Researcher: The target is an AAA domain-containing protein from Paenibacillus.

Target sequence: MEVIVLSQQLSYEKTHLLISNFLNESNDKVFCFLTAEHTIGNSFVLKRYCKDNVYAIYMNLMSTRSTKSLILQLLHAIEVPFVKQYQNDYLVHLLCSELMRKKISHFVFDNIQELEASKNIFEIFELLRYLNINTDVQYICVGSNMSESLSTEITRRSEFLNVI

Starting minibinder: MVTFEDVKRLAREARRLLVDEGDEEAARRAARRFFRKYPDEVRRLSDLIARVHREAKRAGDPGMIYAVRFLYKMWYFLFFIPGGRA

This is the structural model for those sequences.
């Protein structure tokens, strides 16, 4: 059975505490899902959190439509130069290597519900799990009003997630 | 249907080939042969490999962690990166 936390306006202190508790106590989990509606205020809290935590990277998923696009946006977000024409296995290898070198510990994904517009939600979550397995990077996924297909992919990975 | 124990057995074989024998090509062949036996179980294979990884991390077993990372890479690039293999 899936537990859904009601959407709330985020406070910085509660958000920081929730994320810190997840990272400290759930190292065997890959994903932490935080239910919150998309508002300017909530996005600001998430951005502030990442500004205050240098190994956290903020990303707004509203512009992410494919697995390739996600790989490129991840490289861009951690400020790694790349050539788009490189083979995907090289780009994923580069991403793994640079995540470890830069000591990136987690991503904060805003608007996770927008992934339902993606061509392959399964592949996107498998890429994220692949990165976790190779680098120990964890993901804070923030969103609300998730579709049945997105909820199914989240629930399928229940052993590797924490829902707040 | 592929089982958790089937995947653990593959992981132990990969560990032996990779760590004890240093034979990456043999480990690659074993992984491909295994995955091709279950062409309709792509999602289940992913979950089982990830579960073996979690078990290896909890046990603090670096050889198994290395082997499982190798297997997940083989699984991922066999099923998701068309034409993108070395």
């Amino acid at each position: 059975m899936e537990v859904i936390v009601l959407s709330q306006q985020l406070s910085y202190e509660k958000t920081h505490l929730l994320i810190s508790n997840f990272l400290n106590e759930s190292n065997d989990k890959v994903f932490c899902f935080l239910t919150a509606e998309h508002t300017i205020g909530n996005s600001f809290v998430l951005k502030r959190y990442c500004k205050d935590n240098v190994y956290a990277i903020y990303m707004n998923l509203m512009s992410t439509r494919s697995t390739k696009s996600l790989i490129l946006q991840l490289l861009h977000a951690i400020e790694v130069p790349f050539v788009k024409q490189y083979q995907n296995d090289y780009l994923v290898h580069l991403l793994c290597s640079e995540l470890m070198r830069k000591k990136i510990s987690h991503f904060v994904f805003d608007n996770i519900q927008e992934l339902e517009a993606s061509k392959n939600i399964f592949e996107i979550f498998e890429l994220l799990r692949y990165l976790n397995i190779n680098t120990d990077v964890q993901y804070i996924c923030v969103g609300s009003n998730m579709s049945e297909s997105l909820s199914t992919e989240i629930t399928r990975r229940s052993e590797f997630l924490n829902v707040i | 249907m592929v089982t958790f124990e089937d995947v653990k057995r593959l992981a132990r074989e990969a560990r032996r080939l990779l760590v004890d024998e240093g034979d990456e090509e043999a480990a690659r062949r074993a992984a491909r042969r295994f995955f091709r036996k279950y062409p309709d179980e792509v999602r289940r294979l992913s979950d089982l490999i990830a579960r073996v990884h979690r078990e290896a991390k909890r046990a603090g077993d670096p050889g198994m962690i290395y082997a499982v990372r190798f297997l997940y890479k083989m699984w991922y690039f066999l099923f998701f990166i068309p034409g993108g293999r070395a």

Modeller: Every structure and effect here rests on a computed prediction of the interface, not on measurement.

Researcher: The first mutant is Asp47Glu+Arg54Tyr, in binder helix 3. Asp47 forms salt bridges with target Arg129 and Arg156 but lies near the like-charged Glu126, while Arg54 meets target Asp28, Glu159 and Phe160. Does the pair make the association less stable?

Modeller: No, predicted stability is about the same, so the starting design remains the parent. Glu47 only grazes the two arginines, Tyr54 keeps just Asp28, and binder Arg58 loses its bridge to Asp28. The contacts don't explain why these losses are tolerated.

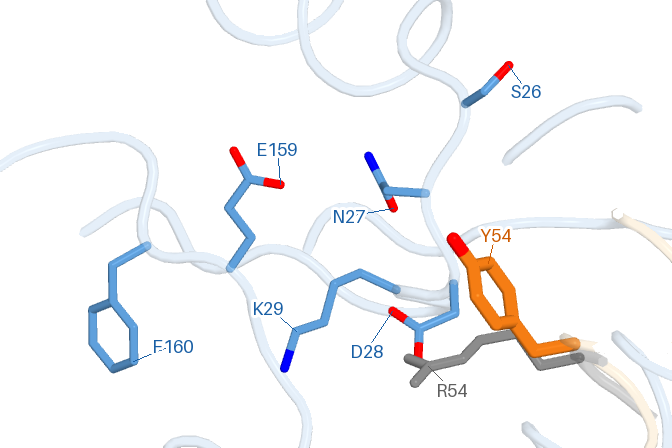
Arg54Tyr, with the old side chain gray, the new one orange and target residues, including Asp28, Glu159 and Phe160, blue. Each close-up shows one of several predicted models, with close polar atoms joined by dashes; the text counts only contacts that most of the models share.

Researcher: In binder helix 4, Arg69 lies against target Ile133 and Asn134 and hydrogen-bonds to the Ile133 backbone. Binder loop residue Ala86 has no steady partner. Would Arg69Phe+Ala86His be a stronger or weaker candidate?

Modeller: Much weaker, the prediction suggests. Phe69 touches target Tyr130, Ile133 and Asn134 but cannot donate that hydrogen bond. His86 stays free, so the lost bond is a plausible cause, though it isn't isolated.

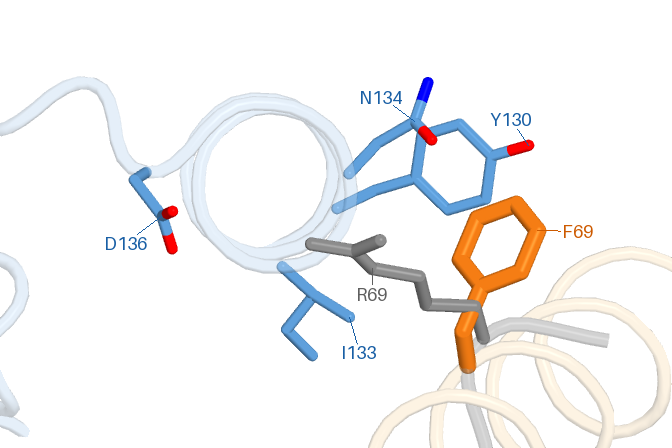
Arg69Phe beside target Tyr130, Ile133, Asn134 and Asp136.

Researcher: Binder Tyr72, in helix 4, hydrogen-bonds to target Glu126 and Arg129 and rests on Tyr130 and Ile133. I'm curious whether Tyr72Trp holds the target more firmly than the parent does.

Modeller: No, far less firmly, as modelled. Trp72 contacts Arg129 and Ile133 but loses Tyr130 and both hydrogen bonds. The larger ring probably fits this site poorly.

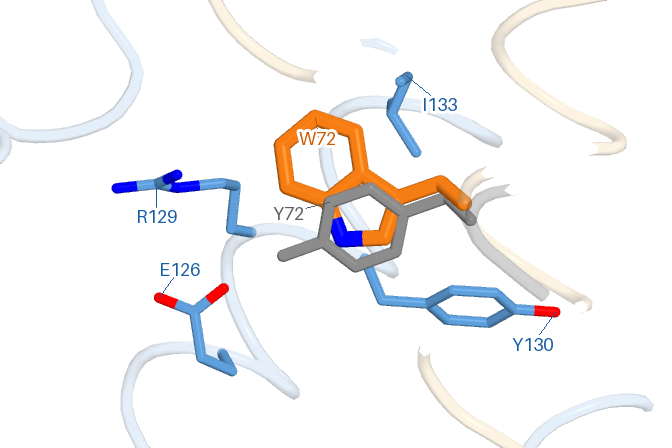
Tyr72Trp among target Glu126, Arg129, Tyr130 and Ile133.

Researcher: Further along that helix, Phe80 sits against target Phe122 and Glu123. Does Phe80Ile destabilize the association?

Modeller: No, it is predicted to become much more stable, and this mutant becomes the parent. Ile80 keeps both contacts and adds target Glu126, while binder Arg69 gains a salt bridge to target Asp136. A compact, branched side chain may sit better against this target helix.

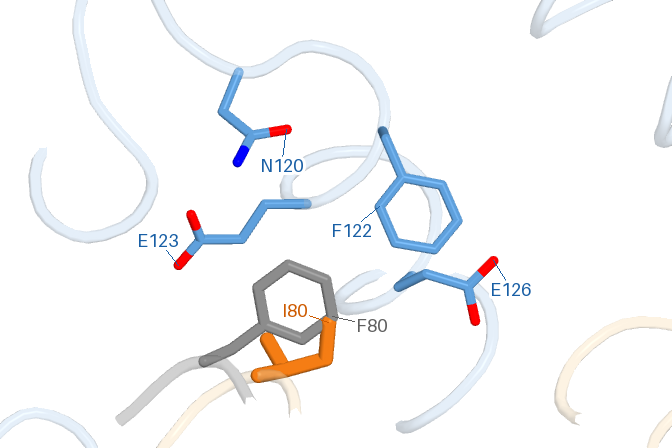
Phe80Ile with target Phe122, Glu123 and Glu126.

Researcher: In binder helix 3, Arg43 touches target Phe122 and pairs with Glu153, His53 rests on target Ile133, and Lys57 bonds to target Asp136 and the Asn27 backbone. Is Arg43Tyr+His53Glu+Lys57Ile a stronger or weaker candidate?

Modeller: Weaker, by prediction. Tyr43 keeps only Phe122, Glu53 skims target Arg129 and Ile133, and Ile57 finds no lasting partner. Binder Asp47 also loses its bridge to Arg129. The lost charge pairs probably matter, but no single replacement can be blamed.

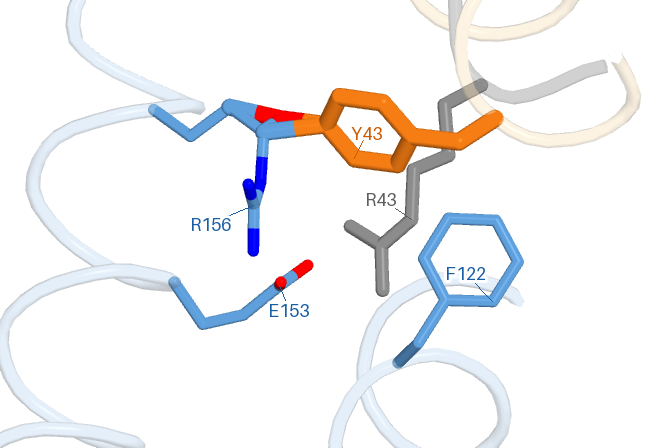
Arg43Tyr near target Phe122, Glu153 and Arg156.

Researcher: Binder Arg43 also lies near a like charge, target Arg156. In the same binder helix, Arg58 pairs with target Asp28 close to Lys29, while binder loop residue Arg85 has no steady contact. Does Arg43Glu+Arg58Leu+Arg85Met leave the target bound more firmly?

Modeller: Yes, more firmly in the prediction, and all three pass into the parent. Glu43 bridges to Arg156, Leu58 rests on Asp28, Met85 brushes target Asp89, and binder Arg51 gains a bridge to target Glu159. Relief of charge repulsion may help, though the contributions aren't separated.

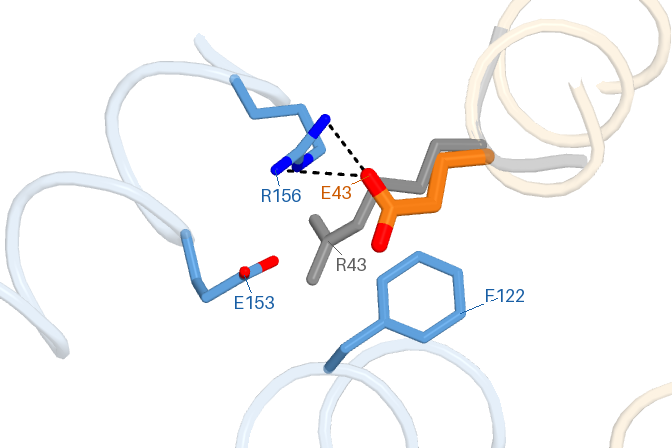
Arg43Glu near target Phe122, Glu153 and Arg156.

Researcher: Binder Glu43 now meets target Phe122 and Arg156, and binder Tyr72 hydrogen-bonds to target Glu126 while lying on Arg129, Tyr130 and Ile133. Does Glu43Arg+Tyr72Phe make the association less stable?

Modeller: No, computed stability rises, and this becomes the parent. Arg43 regains target Glu153, Phe72 keeps the three packing partners without the hydrogen bond, and binder Arg69 adds target Asn134. The ring's fit may matter more than its hydroxyl, although both replacements share the result.

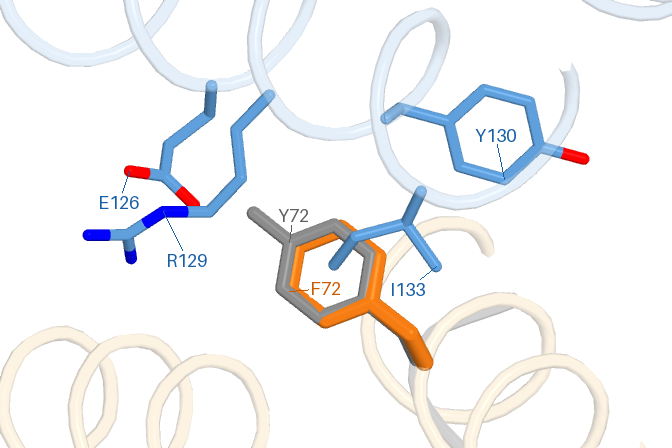
Tyr72Phe among target Glu126, Arg129, Tyr130 and Ile133.

Researcher: Ala50, in binder helix 3, nestles against target Arg129 and Phe160, and binder Arg69 engages target Ile133, Asn134 and Asp136. Would Ala50Glu+Arg69Met be stronger or weaker?

Modeller: Weaker binding is expected. Glu50 retains only Arg129, and Met69 only its packing against Ile133. Binder Arg51 and Lys57 each lose a polar link too. Crowding at position 50 or the loss of arginine's bonds could be responsible.

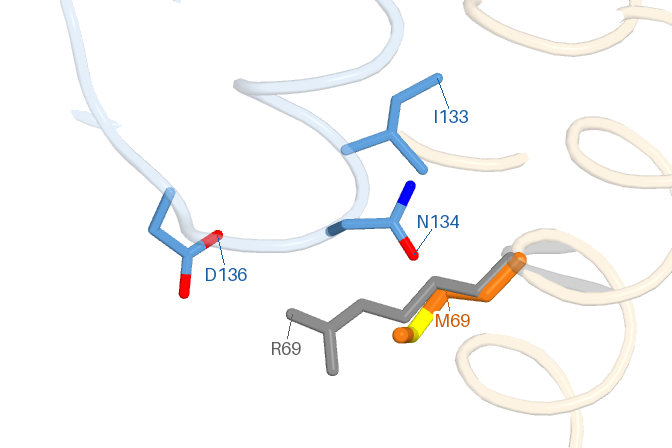
Arg69Met beside target Ile133, Asn134 and Asp136.

Researcher: Binder Phe72 lies on target Arg129, Tyr130 and Ile133, and binder Ile80 on target Phe122, Glu123 and Glu126. I wonder whether Phe72Tyr+Ile80Met gives a firmer hold.

Modeller: No, the modelled hold is looser. All those contacts persist, and Tyr72 adds hydrogen bonds to Glu126 and Arg129, so the contacts don't explain the decline. Burying a hydroxyl or ordering a flexible methionine might carry a cost.

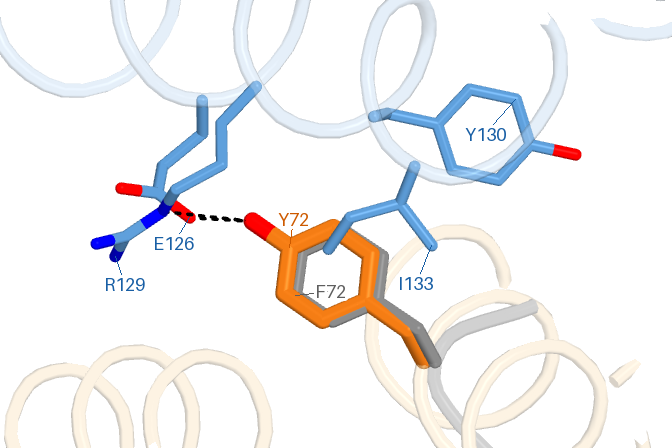
Phe72Tyr among target Glu126, Arg129, Tyr130 and Ile133.

Researcher: In binder helix 4, Tyr76 touches target Glu126, Leu127 and Tyr130, and Phe77 touches target Asp89 and Tyr130. Does Tyr76Phe+Phe77Val make the complex less stable?

Modeller: Yes, predicted stability falls. Phe76 loses Glu126, Val77 makes no steady contact, and binder Arg69 loses its bridge to target Asp136. Binder Met85 picks up target Asn88, but that apparently cannot offset the sparser packing of the two smaller side chains.

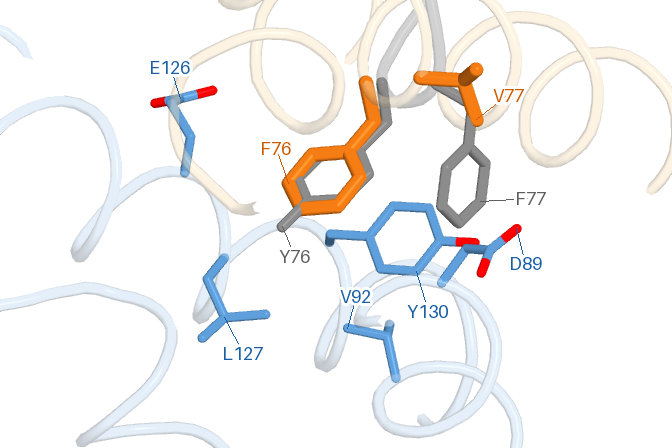
Tyr76Phe+Phe77Val with target Asp89, Glu126, Leu127 and Tyr130.

Researcher: Binder Arg43 leans on target Phe122 and Arg156 and pairs with Glu153, while binder loop residue Ile81 touches target Asn88. Is Arg43Gln+Ile81Lys a stronger or weaker candidate?

Modeller: Weaker, as computed. Neutral Gln43 keeps the packing without the salt bridge, and Lys81 scarcely reaches Asn88. Either loss could contribute.

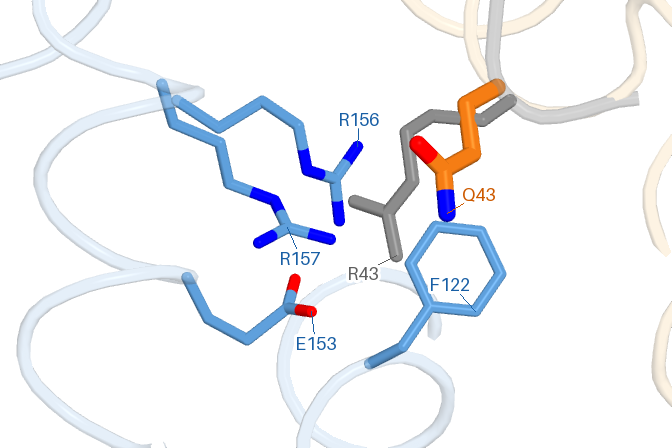
Arg43Gln near target Phe122, Glu153 and Arg156.

Researcher: Ser46, in binder helix 3, hydrogen-bonds to target Glu126 and Arg129, and binder Phe72 also lies against that arginine. Does Ser46Asn+Phe72Tyr bind more firmly than the parent?

Modeller: No, it is predicted to bind far less firmly. Asn46 touches target Phe122 and bonds to Glu126 and Arg156, leaving Arg129, while Tyr72 also bonds to Glu126. Binder Asp47 and Arg51 lose their salt bridges. The longer asparagine may disturb this polar network, but tyrosine could share the blame.

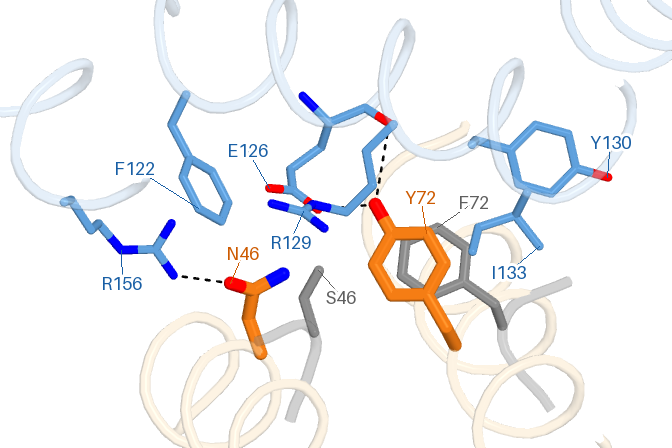
Ser46Asn+Phe72Tyr with target Phe122, Glu126, Arg129 and Arg156.

Researcher: Lys73, in binder helix 4, lies against target Tyr130. Does Lys73Trp destabilize the association?

Modeller: Yes, the predicted loss is large. Trp73 still touches Tyr130, so the contacts offer no explanation. A bulky, rigid ring may be harder to accommodate than lysine's flexible chain.

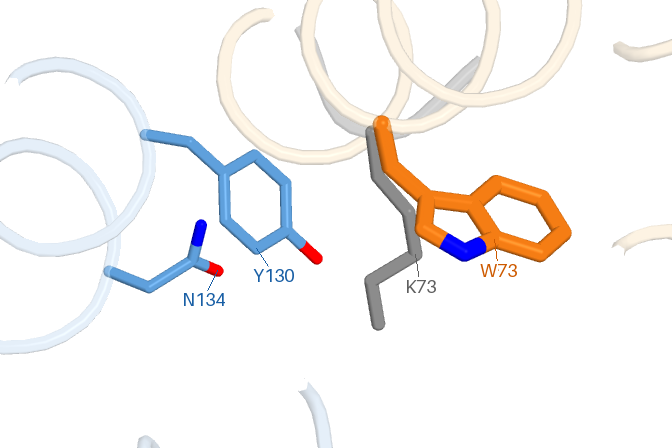
Lys73Trp beside target Tyr130 and Asn134.

Researcher: In this parent, binder Asp47 pairs with target Arg129. Would Asp47Glu alone be stronger or weaker?

Modeller: Much weaker, by prediction. Glu47, one carbon longer, switches to target Arg156, and binder Arg51 loses its bridge to target Glu159. Reach seems to matter as well as charge here. The same replacement was tolerated alongside Arg54Tyr in the starting design, so its cost probably depends on its surroundings.

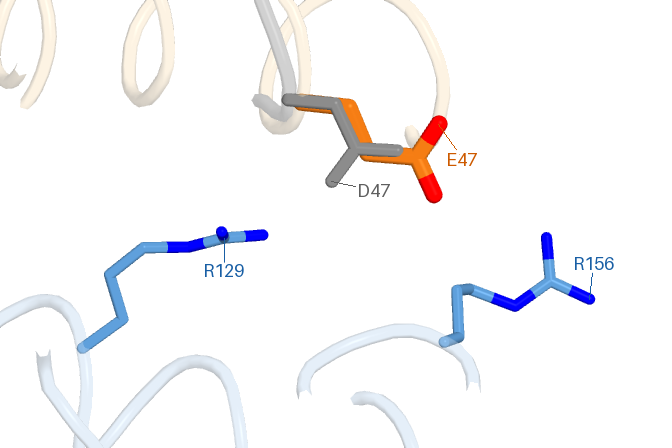
Asp47Glu with target Arg129 and Arg156.

Researcher: Binder Tyr76 spans target Glu126, Leu127 and Tyr130. I'm curious whether Tyr76Lys tightens the hold.

Modeller: No, the modelled hold is far looser. Lys76 keeps Tyr130 and gains a salt bridge to target Asp89, but leaves Glu126 and Leu127. Binder Ala50, Arg51 and Arg69 also lose contacts. One new charge pair apparently cannot replace the ring's broad packing.

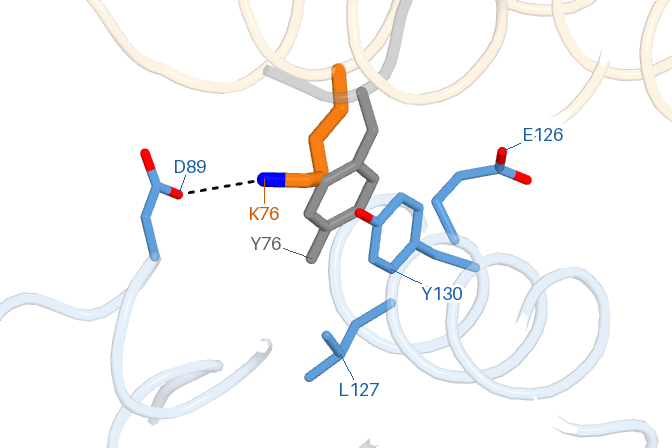
Tyr76Lys among target Asp89, Glu126, Leu127 and Tyr130.

Researcher: On the binder, Arg54 rests on target Asp28 and Phe160, Ile80 on target Phe122, Glu123 and Glu126, and Ile81 on target Asn88. Does Arg54Lys+Ile80Thr+Ile81Val make the association less stable?

Modeller: Yes, much less stable in the prediction. Lys54 only bonds to the Asp28 backbone, Thr80 keeps just Glu123, and Val81 has no steady partner. Binder Ala50, Arg51 and Lys57 lose contacts too. Shrinking three side chains together probably removes too much packing.

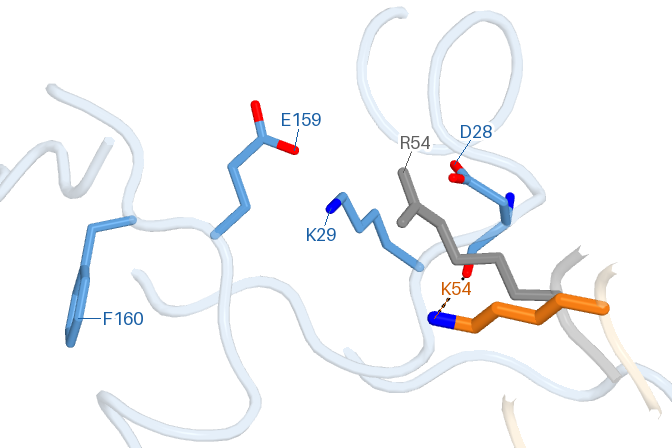
Arg54Lys near target Asp28, Lys29, Glu159 and Phe160.

Researcher: Returning to binder Asp47 and its bridge to target Arg129, would Asp47Trp be a stronger or weaker candidate?

Modeller: Far weaker, as computed. Trp47 leans on target Arg156, which binder Arg43 no longer packs against, and the bridges from binder positions 47 and 51 disappear. As with glutamate, this suggests the parent benefits from a short acid paired with Arg129.

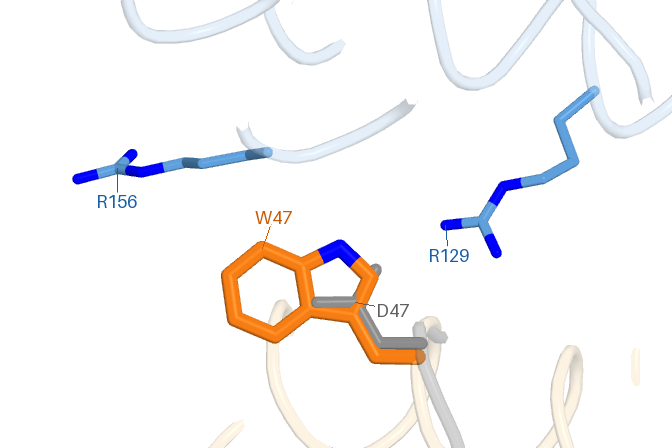
Asp47Trp with target Arg129 and Arg156.

Researcher: Which design ranks best overall?

Modeller: The one carrying Arg58Leu+Tyr72Phe+Phe80Ile+Arg85Met, with position 43 back to arginine. It is predicted to bind far better than the start, with a confidently modelled interface.

Final sequence: MVTFEDVKRLAREARRLLVDEGDEEAARRAARRFFRKYPDEVRRLSDLIARVHREAKLAGDPGMIYAVRFLFKMWYFLFIIPGGMA

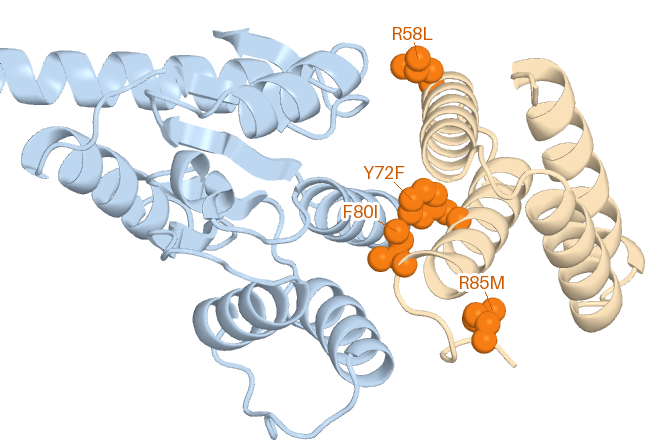
The final complex, with the target pale blue, the binder pale orange and side chains that differ from the start as orange spheres.

Researcher: What does this target want from a binder?

Modeller: The predictions favor closely fitted packing from binder helix 4 along the target surface from Phe122 to Ile133. Isoleucine at binder position 80 is the one gain shown in isolation. Around it, the favored binder has Phe72, Tyr76 and Phe77 as rings, a slender Lys73, Ile81 in the loop, and Arg69 bonding to target Asp136 and the Ile133 backbone. Binder Trp75 also touches this surface but is never varied.

On binder helix 3, they favor short Ser46 and Asp47 engaging target Arg129, a small Ala50, and positive Arg43, Arg51 and Lys57 facing target Glu153, Glu159 and Asp136. Many of these preferences come from combined replacements and are tentative, and glutamate at 43 also appears in an improved mutant.

They disfavor tryptophan at binder positions 47, 72 and 73, lysine at 76 and, in the final design, glutamate at 47. Combinations that remove Arg69 or trim the packing side chains also fare worse, and an added hydrogen bond or salt bridge does not by itself improve predicted binding.